A binder for this site on the Group-specific protein from Bacillaceae faces a mixed surface. Nonpolar side chains, which favor burial, lie among lysines, aspartates and an arginine, which need water or a polar partner.

The target sequence is: MKFYIASGLLNKKIVQIVAAHLKSYGFTHTYDWTQNERADSVEKLQAIGEDERIGVLNADFLIVLLPGGKGTHVELGIALAQHKRVYLYSPTEDINDFSKTSTFYFLEEIIPYIGPLDNFIEMVLENEISLKKDKG

The starting design, a helical minibinder of 82 residues, is: GPITEEEYSEQLIEILAAINDWMEARGEGPEAVEAAEQKYLELFNSYSPEFRRKQIEELKELEEEYEPDDAAFIRMAIEKLQ

All structures and outcomes here are computed, and none rests on an experiment. Each candidate is made from the best design so far, called the baseline, and compared with it.

Problem: What does I13D do in the binder's first helix?

Solution: The candidate is predicted to bind far worse. The original Ile13 sits against the target's Ile14, Tyr89, Pro91 and Leu117, whereas the aspartate version cannot be placed reliably. Burying a charge among these largely nonpolar neighbors is probably costly.

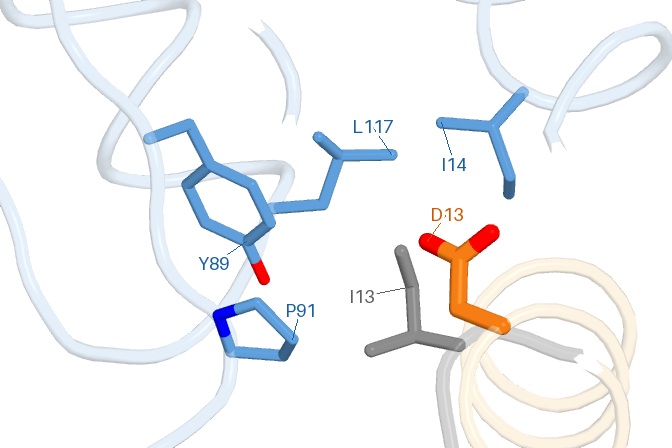
I13D is laid onto the earlier design's pose, with the old side chain gray, the new one orange, and target Ile14, Tyr89, Pro91 and Leu117 blue. Only one of the repeated predictions is pictured each time, with dashes for its possible hydrogen bonds; a bond that most other predictions lack is treated as absent in the text.

Problem: How does I19W fare, farther along the same helix?

Solution: Predicted affinity is lower. Tryptophan touches target Leu10, as isoleucine does, but binder Glu10 loses its contact with target Pro116 and its hydrogen bond to the Leu117 backbone. Binder Ile13 also leaves target Pro91. The bulky ring may displace the helix, and Ile19 stays.

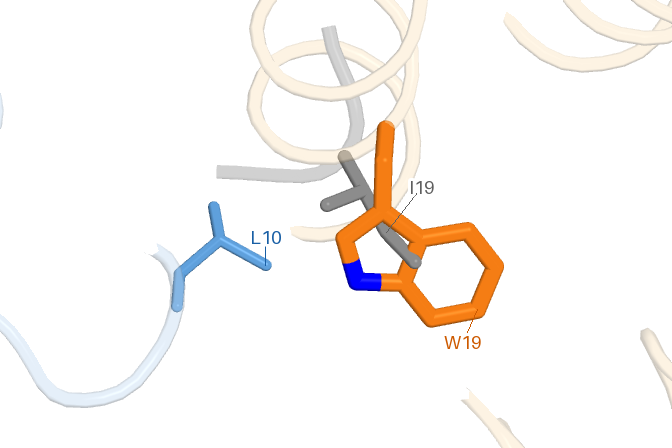
I19W is shown beside target Leu10.

Problem: What follows from an aromatic ring at binder position 13, I13Y?

Solution: The modelled interaction gets weaker. Tyrosine keeps all of isoleucine's partners and also reaches target Leu66, hydrogen bonding to its backbone, while binder Glu10 slips off target Pro116. The added contacts may come at the price of crowding, and the change is dropped.

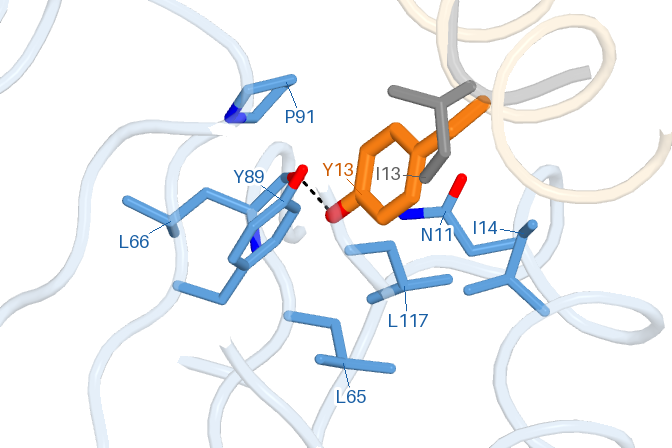
I13Y appears among target residues including Ile14, Leu66, Tyr89, Pro91 and Leu117.

Problem: What about a long, positively charged side chain there, I13R?

Solution: This candidate is predicted to bind worse than the baseline. Arginine still lies against target Tyr89 and Pro91 but gives up Ile14 and Leu117. Its length and charge both seem ill suited to this nonpolar patch.

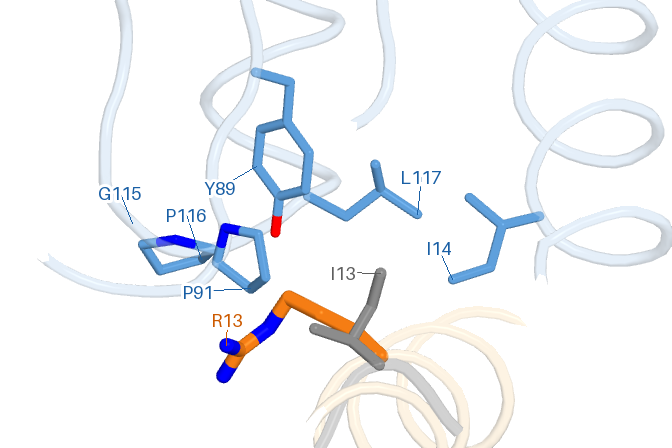
I13R is drawn with target Ile14, Tyr89, Pro91, Gly115, Pro116 and Leu117.

Problem: How does the neighboring position in the first helix respond to L12F?

Solution: The modelled interface deteriorates sharply. Binder Leu12 rests against target Lys13 and Ile14, and with phenylalanine no dependable bound arrangement emerges. The rigid ring may not fit the space that leucine occupies.

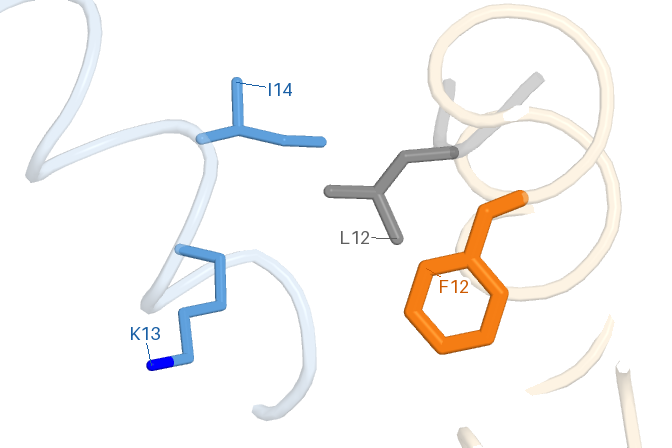
L12F is shown with target Lys13 and Ile14.

Problem: What happens with leucine's isomer, in L12I?

Solution: Predicted affinity is again far lower, so Leu12 stays. The complex is too uncertain to show what becomes of the contacts with target Lys13 and Ile14. Isoleucine matches leucine in size but branches nearer the backbone, so both changes here suggest that shape matters beyond hydrophobicity.

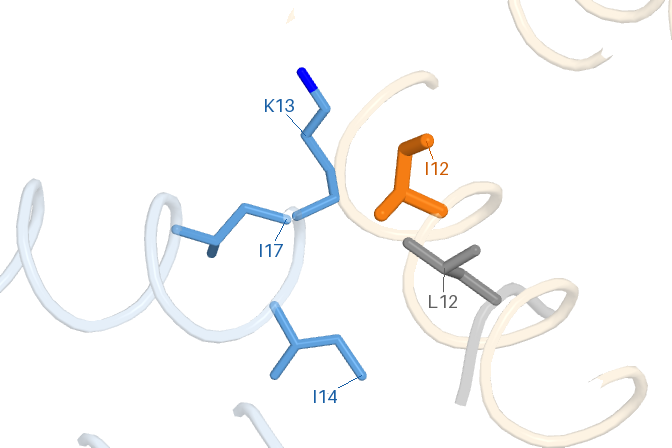
L12I is shown with target Lys13, Ile14 and Ile17.

Problem: What is the effect of Y66F, in the loop after the binder's third helix?

Solution: The modelled interaction gets much stronger, and this candidate becomes the baseline. Both rings lie against target Leu9 and Leu10. Removing the hydroxyl ends a hydrogen bond to the Leu10 backbone, and binder Leu62 loses touch with target Leu9, so the contacts alone do not explain the gain. Perhaps that bond does not repay the cost of stripping water from the hydroxyl.

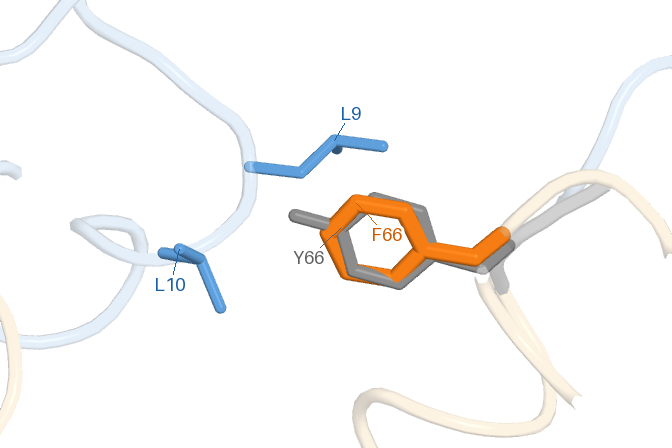
Y66F appears beside target Leu9 and Leu10.

Problem: What do E58N and E64P do together in the third helix?

Solution: The pair is predicted to bind better, and both changes are carried forward. Binder Asn58 settles against target Lys13, which Glu58 only grazes, while Pro64, like Glu64, scarcely reaches target Arg38. Binder Glu61 gains a salt bridge to target Lys13, and binder Leu62 meets target Lys12. Proline may reshape the end of the helix, but neither change can be credited alone.

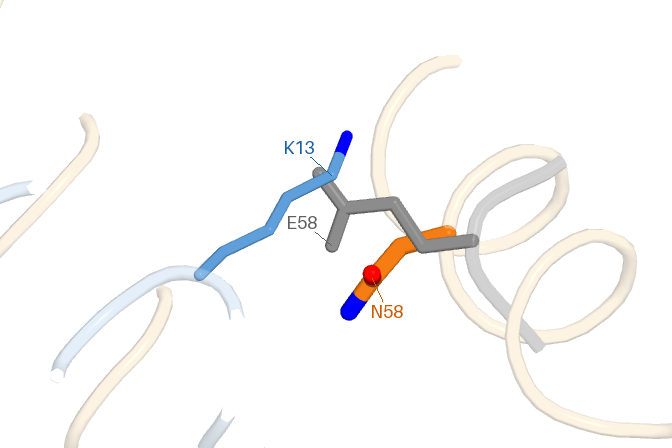
E58N is shown with target Lys13.

Problem: What comes of combining Y8F in the first helix with P49E in the third?

Solution: Predicted affinity is essentially unchanged, and neither change is kept. Binder Phe8 leans on target Lys13 and Ile17, where tyrosine only brushes Lys13, and binder Leu12 picks up contact with that lysine too. Position 49 has no lasting contact as either proline or glutamate.

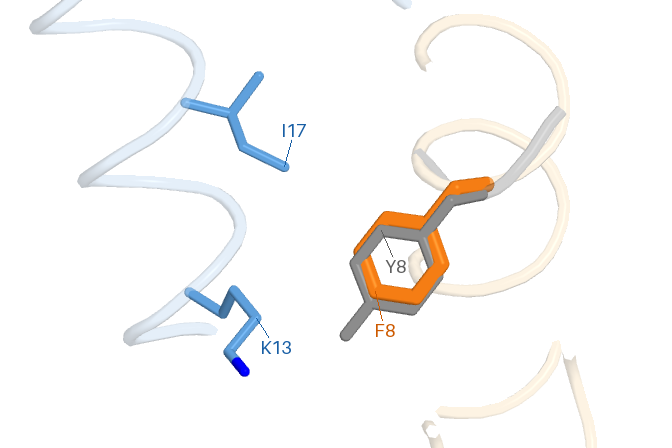
Y8F is drawn with target Lys13 and Ile17.

Problem: How does the first helix take a small side chain, I13A?

Solution: The modelled interface improves, and Ala13 joins the baseline. Of isoleucine's partners, alanine keeps only target Tyr89, and binder Glu10 loses its hydrogen bond to the target's Leu117 backbone. In exchange, binder Tyr8 and Leu12 engage target Lys13, and binder Ser9 hydrogen bonds to target Asp118. Set beside aspartate, tyrosine and arginine, this suggests that a small, uncharged residue lets the helix seat more favorably.

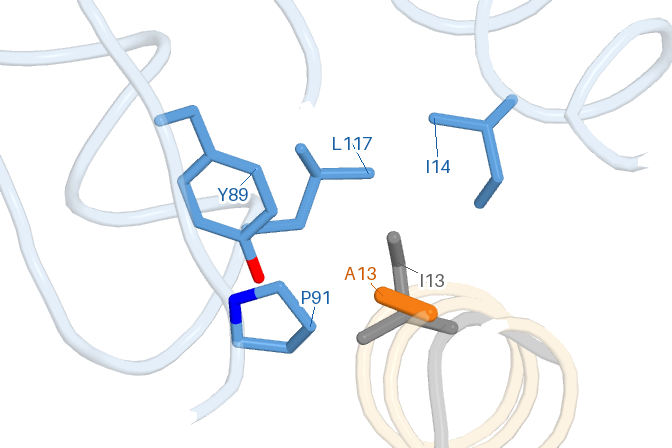
I13A appears among target Ile14, Tyr89, Pro91 and Leu117.

Problem: What does E6A do near the start of the first helix?

Solution: The modelled interaction holds about level, so Glu6 remains. That glutamate lies against target Asp118, a like charge, which alanine hardly touches. Relief from repulsion may be offset by lost contact, or water may already screen the charges.

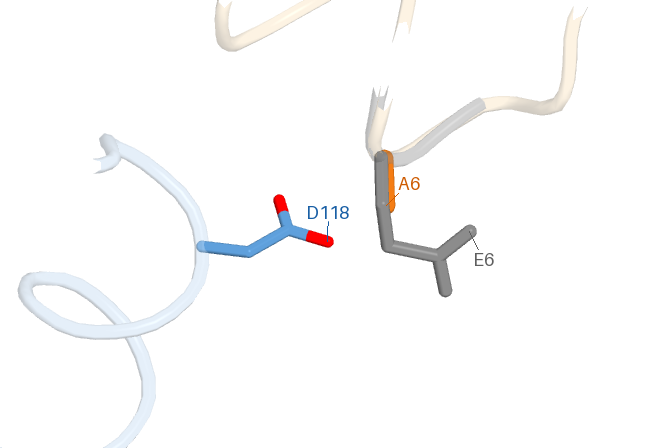
E6A is shown beside target Asp118.

Problem: How do E14F in the first helix and E61N in the third fare as a pair?

Solution: The candidate is predicted to bind about as well as the baseline, which stands. Binder Phe14 rests on target Pro91, which glutamate only skims. However, Asn61 gives up the salt bridge to target Lys13, and binder Tyr8 also leaves that lysine. A gain and a loss may cancel, or both may be unimportant.

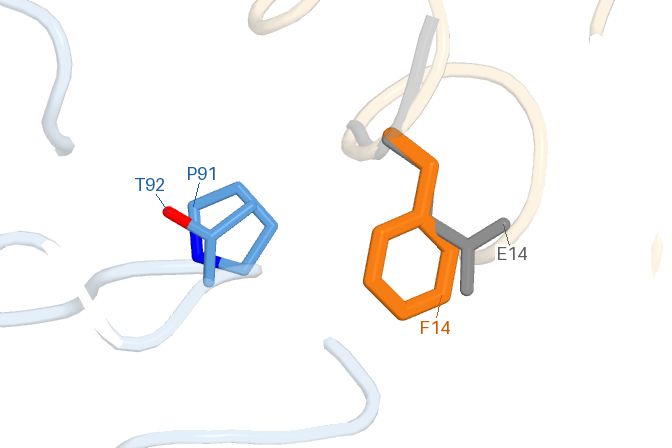
E14F is drawn with target Pro91 and Thr92.

Problem: What results from Y8R in the first helix?

Solution: Predicted affinity is much lower, and Tyr8 is retained. In this baseline the tyrosine lies against target Lys13 and Ile17, whereas arginine finds no stable partner. Binder Ser9 loses its hydrogen bond to target Asp118, binder Leu12 its contact with target Lys13, and binder Asp21 its salt bridge to target Lys100. Since phenylalanine appears tolerated, losing the ring or bringing a positive charge near Lys13 is a plausible cause.

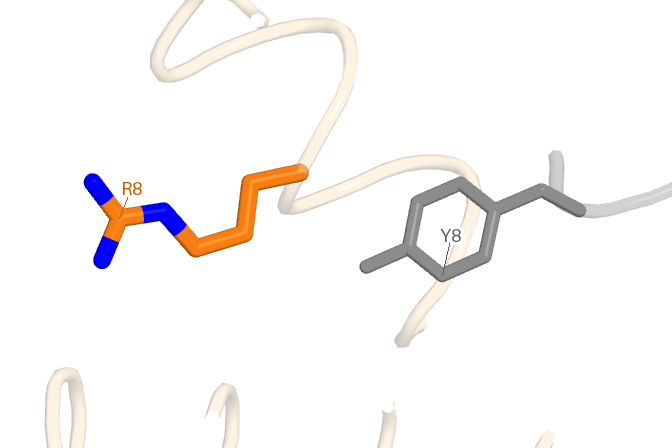
Y8R is shown with the old binder laid onto the new pose and no target residue near enough to draw.

Problem: What does a longer side chain, A17M, do in the middle of the first helix?

Solution: The modelled interface is about as good as before, and Ala17 stays. Alanine lies at the fringe of target Pro67, Pro91 and Thr92, while methionine presses against Leu66, Pro67, Pro91 and Asp94. Binder Tyr8 and Leu12 both lose target Lys13, which may offset the new packing.

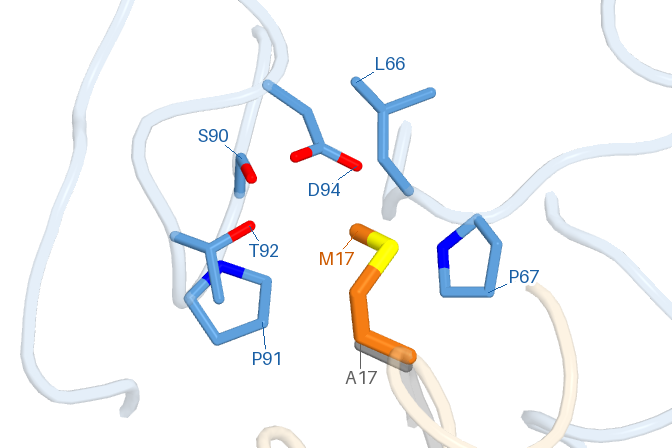
A17M appears among target Leu66, Pro67, Ser90, Pro91, Thr92 and Asp94.

Problem: How does the binder's loop respond to F66Q?

Solution: The modelled interaction gets far weaker, so Phe66 is kept. Phenylalanine covers target Leu9 and Leu10, and its backbone hydrogen bonds to target Arg38. Glutamine merely grazes Leu9. Binder Ile19 and Asn20 also come away from target Leu10, and binder Tyr8 from target Lys13. With phenylalanine ahead of both tyrosine and glutamine, these leucines appear to favor a wholly nonpolar partner.

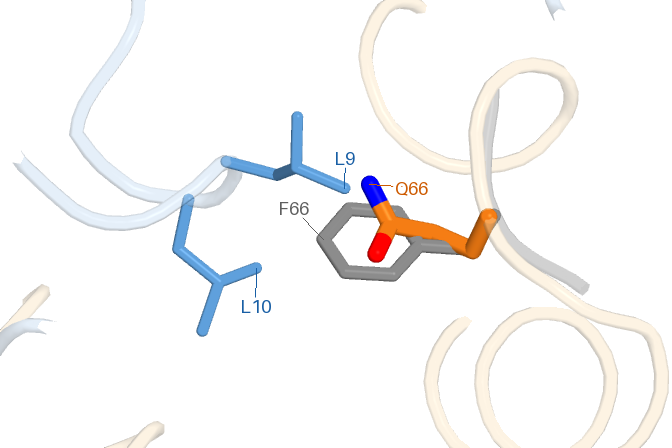
F66Q is shown beside target Leu9 and Leu10.

Problem: What is the effect of L16M in the first helix?

Solution: Predicted affinity stays about the same, and the change is not adopted. In this baseline, binder Leu16 makes only glancing contact with target Leu10, Asn11, Ile14 and Pro67. Methionine sits more closely against Leu10 and Ile14, but ordering its flexible chain may use up the benefit.

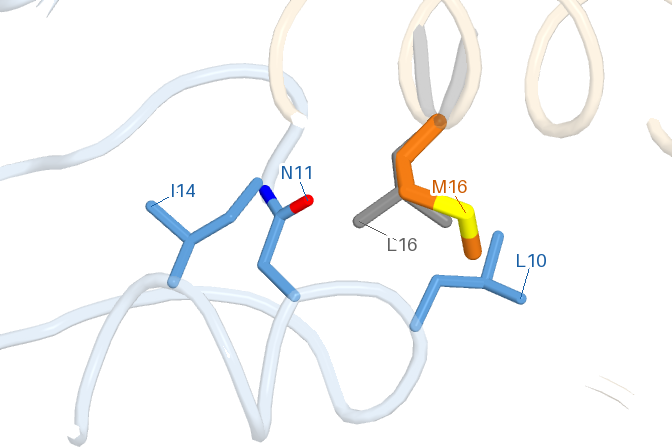
L16M is drawn with target Leu10, Asn11 and Ile14.

The best design overall carries I13A, E58N, E64P and Y66F. It is predicted to bind far better than the start, with a confidently modelled interface.

Its sequence is: GPITEEEYSEQLAEILAAINDWMEARGEGPEAVEAAEQKYLELFNSYSPEFRRKQIENLKELEPEFEPDDAAFIRMAIEKLQ

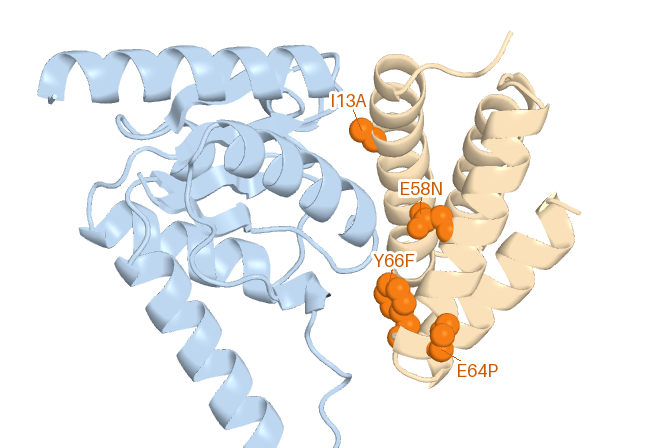
The whole final complex is shown with the target pale blue, the binder pale orange, and side chains that differ from the start as orange spheres.

The predictions favor a binder that covers target Leu9 and Leu10 with phenylalanine at position 66, with binder Ile19, Asn20, Met23 and Leu62 also gathered around Leu10. Along the first helix, they favor an aromatic ring at position 8 against target Lys13 and Ile17, leucine at 12 against target Lys13 and Ile14, and a small, uncharged residue at 13 against target Tyr89. Asn58 and Pro64 are favored as a pair.

Polar links accompany this packing in the model, with binder Ser9, Asp21, Glu61 and Glu65 meeting target Asp118, Lys100, Lys13 and Lys12 respectively, though none is tested alone. Candidates with extra packing at binder positions 14, 16 or 17, or without the charge at 6, show no predicted gain. The predictions argue against charge or bulk at binder position 13, phenylalanine or isoleucine at 12, tryptophan at 19, arginine at 8, and a polar side chain at 66.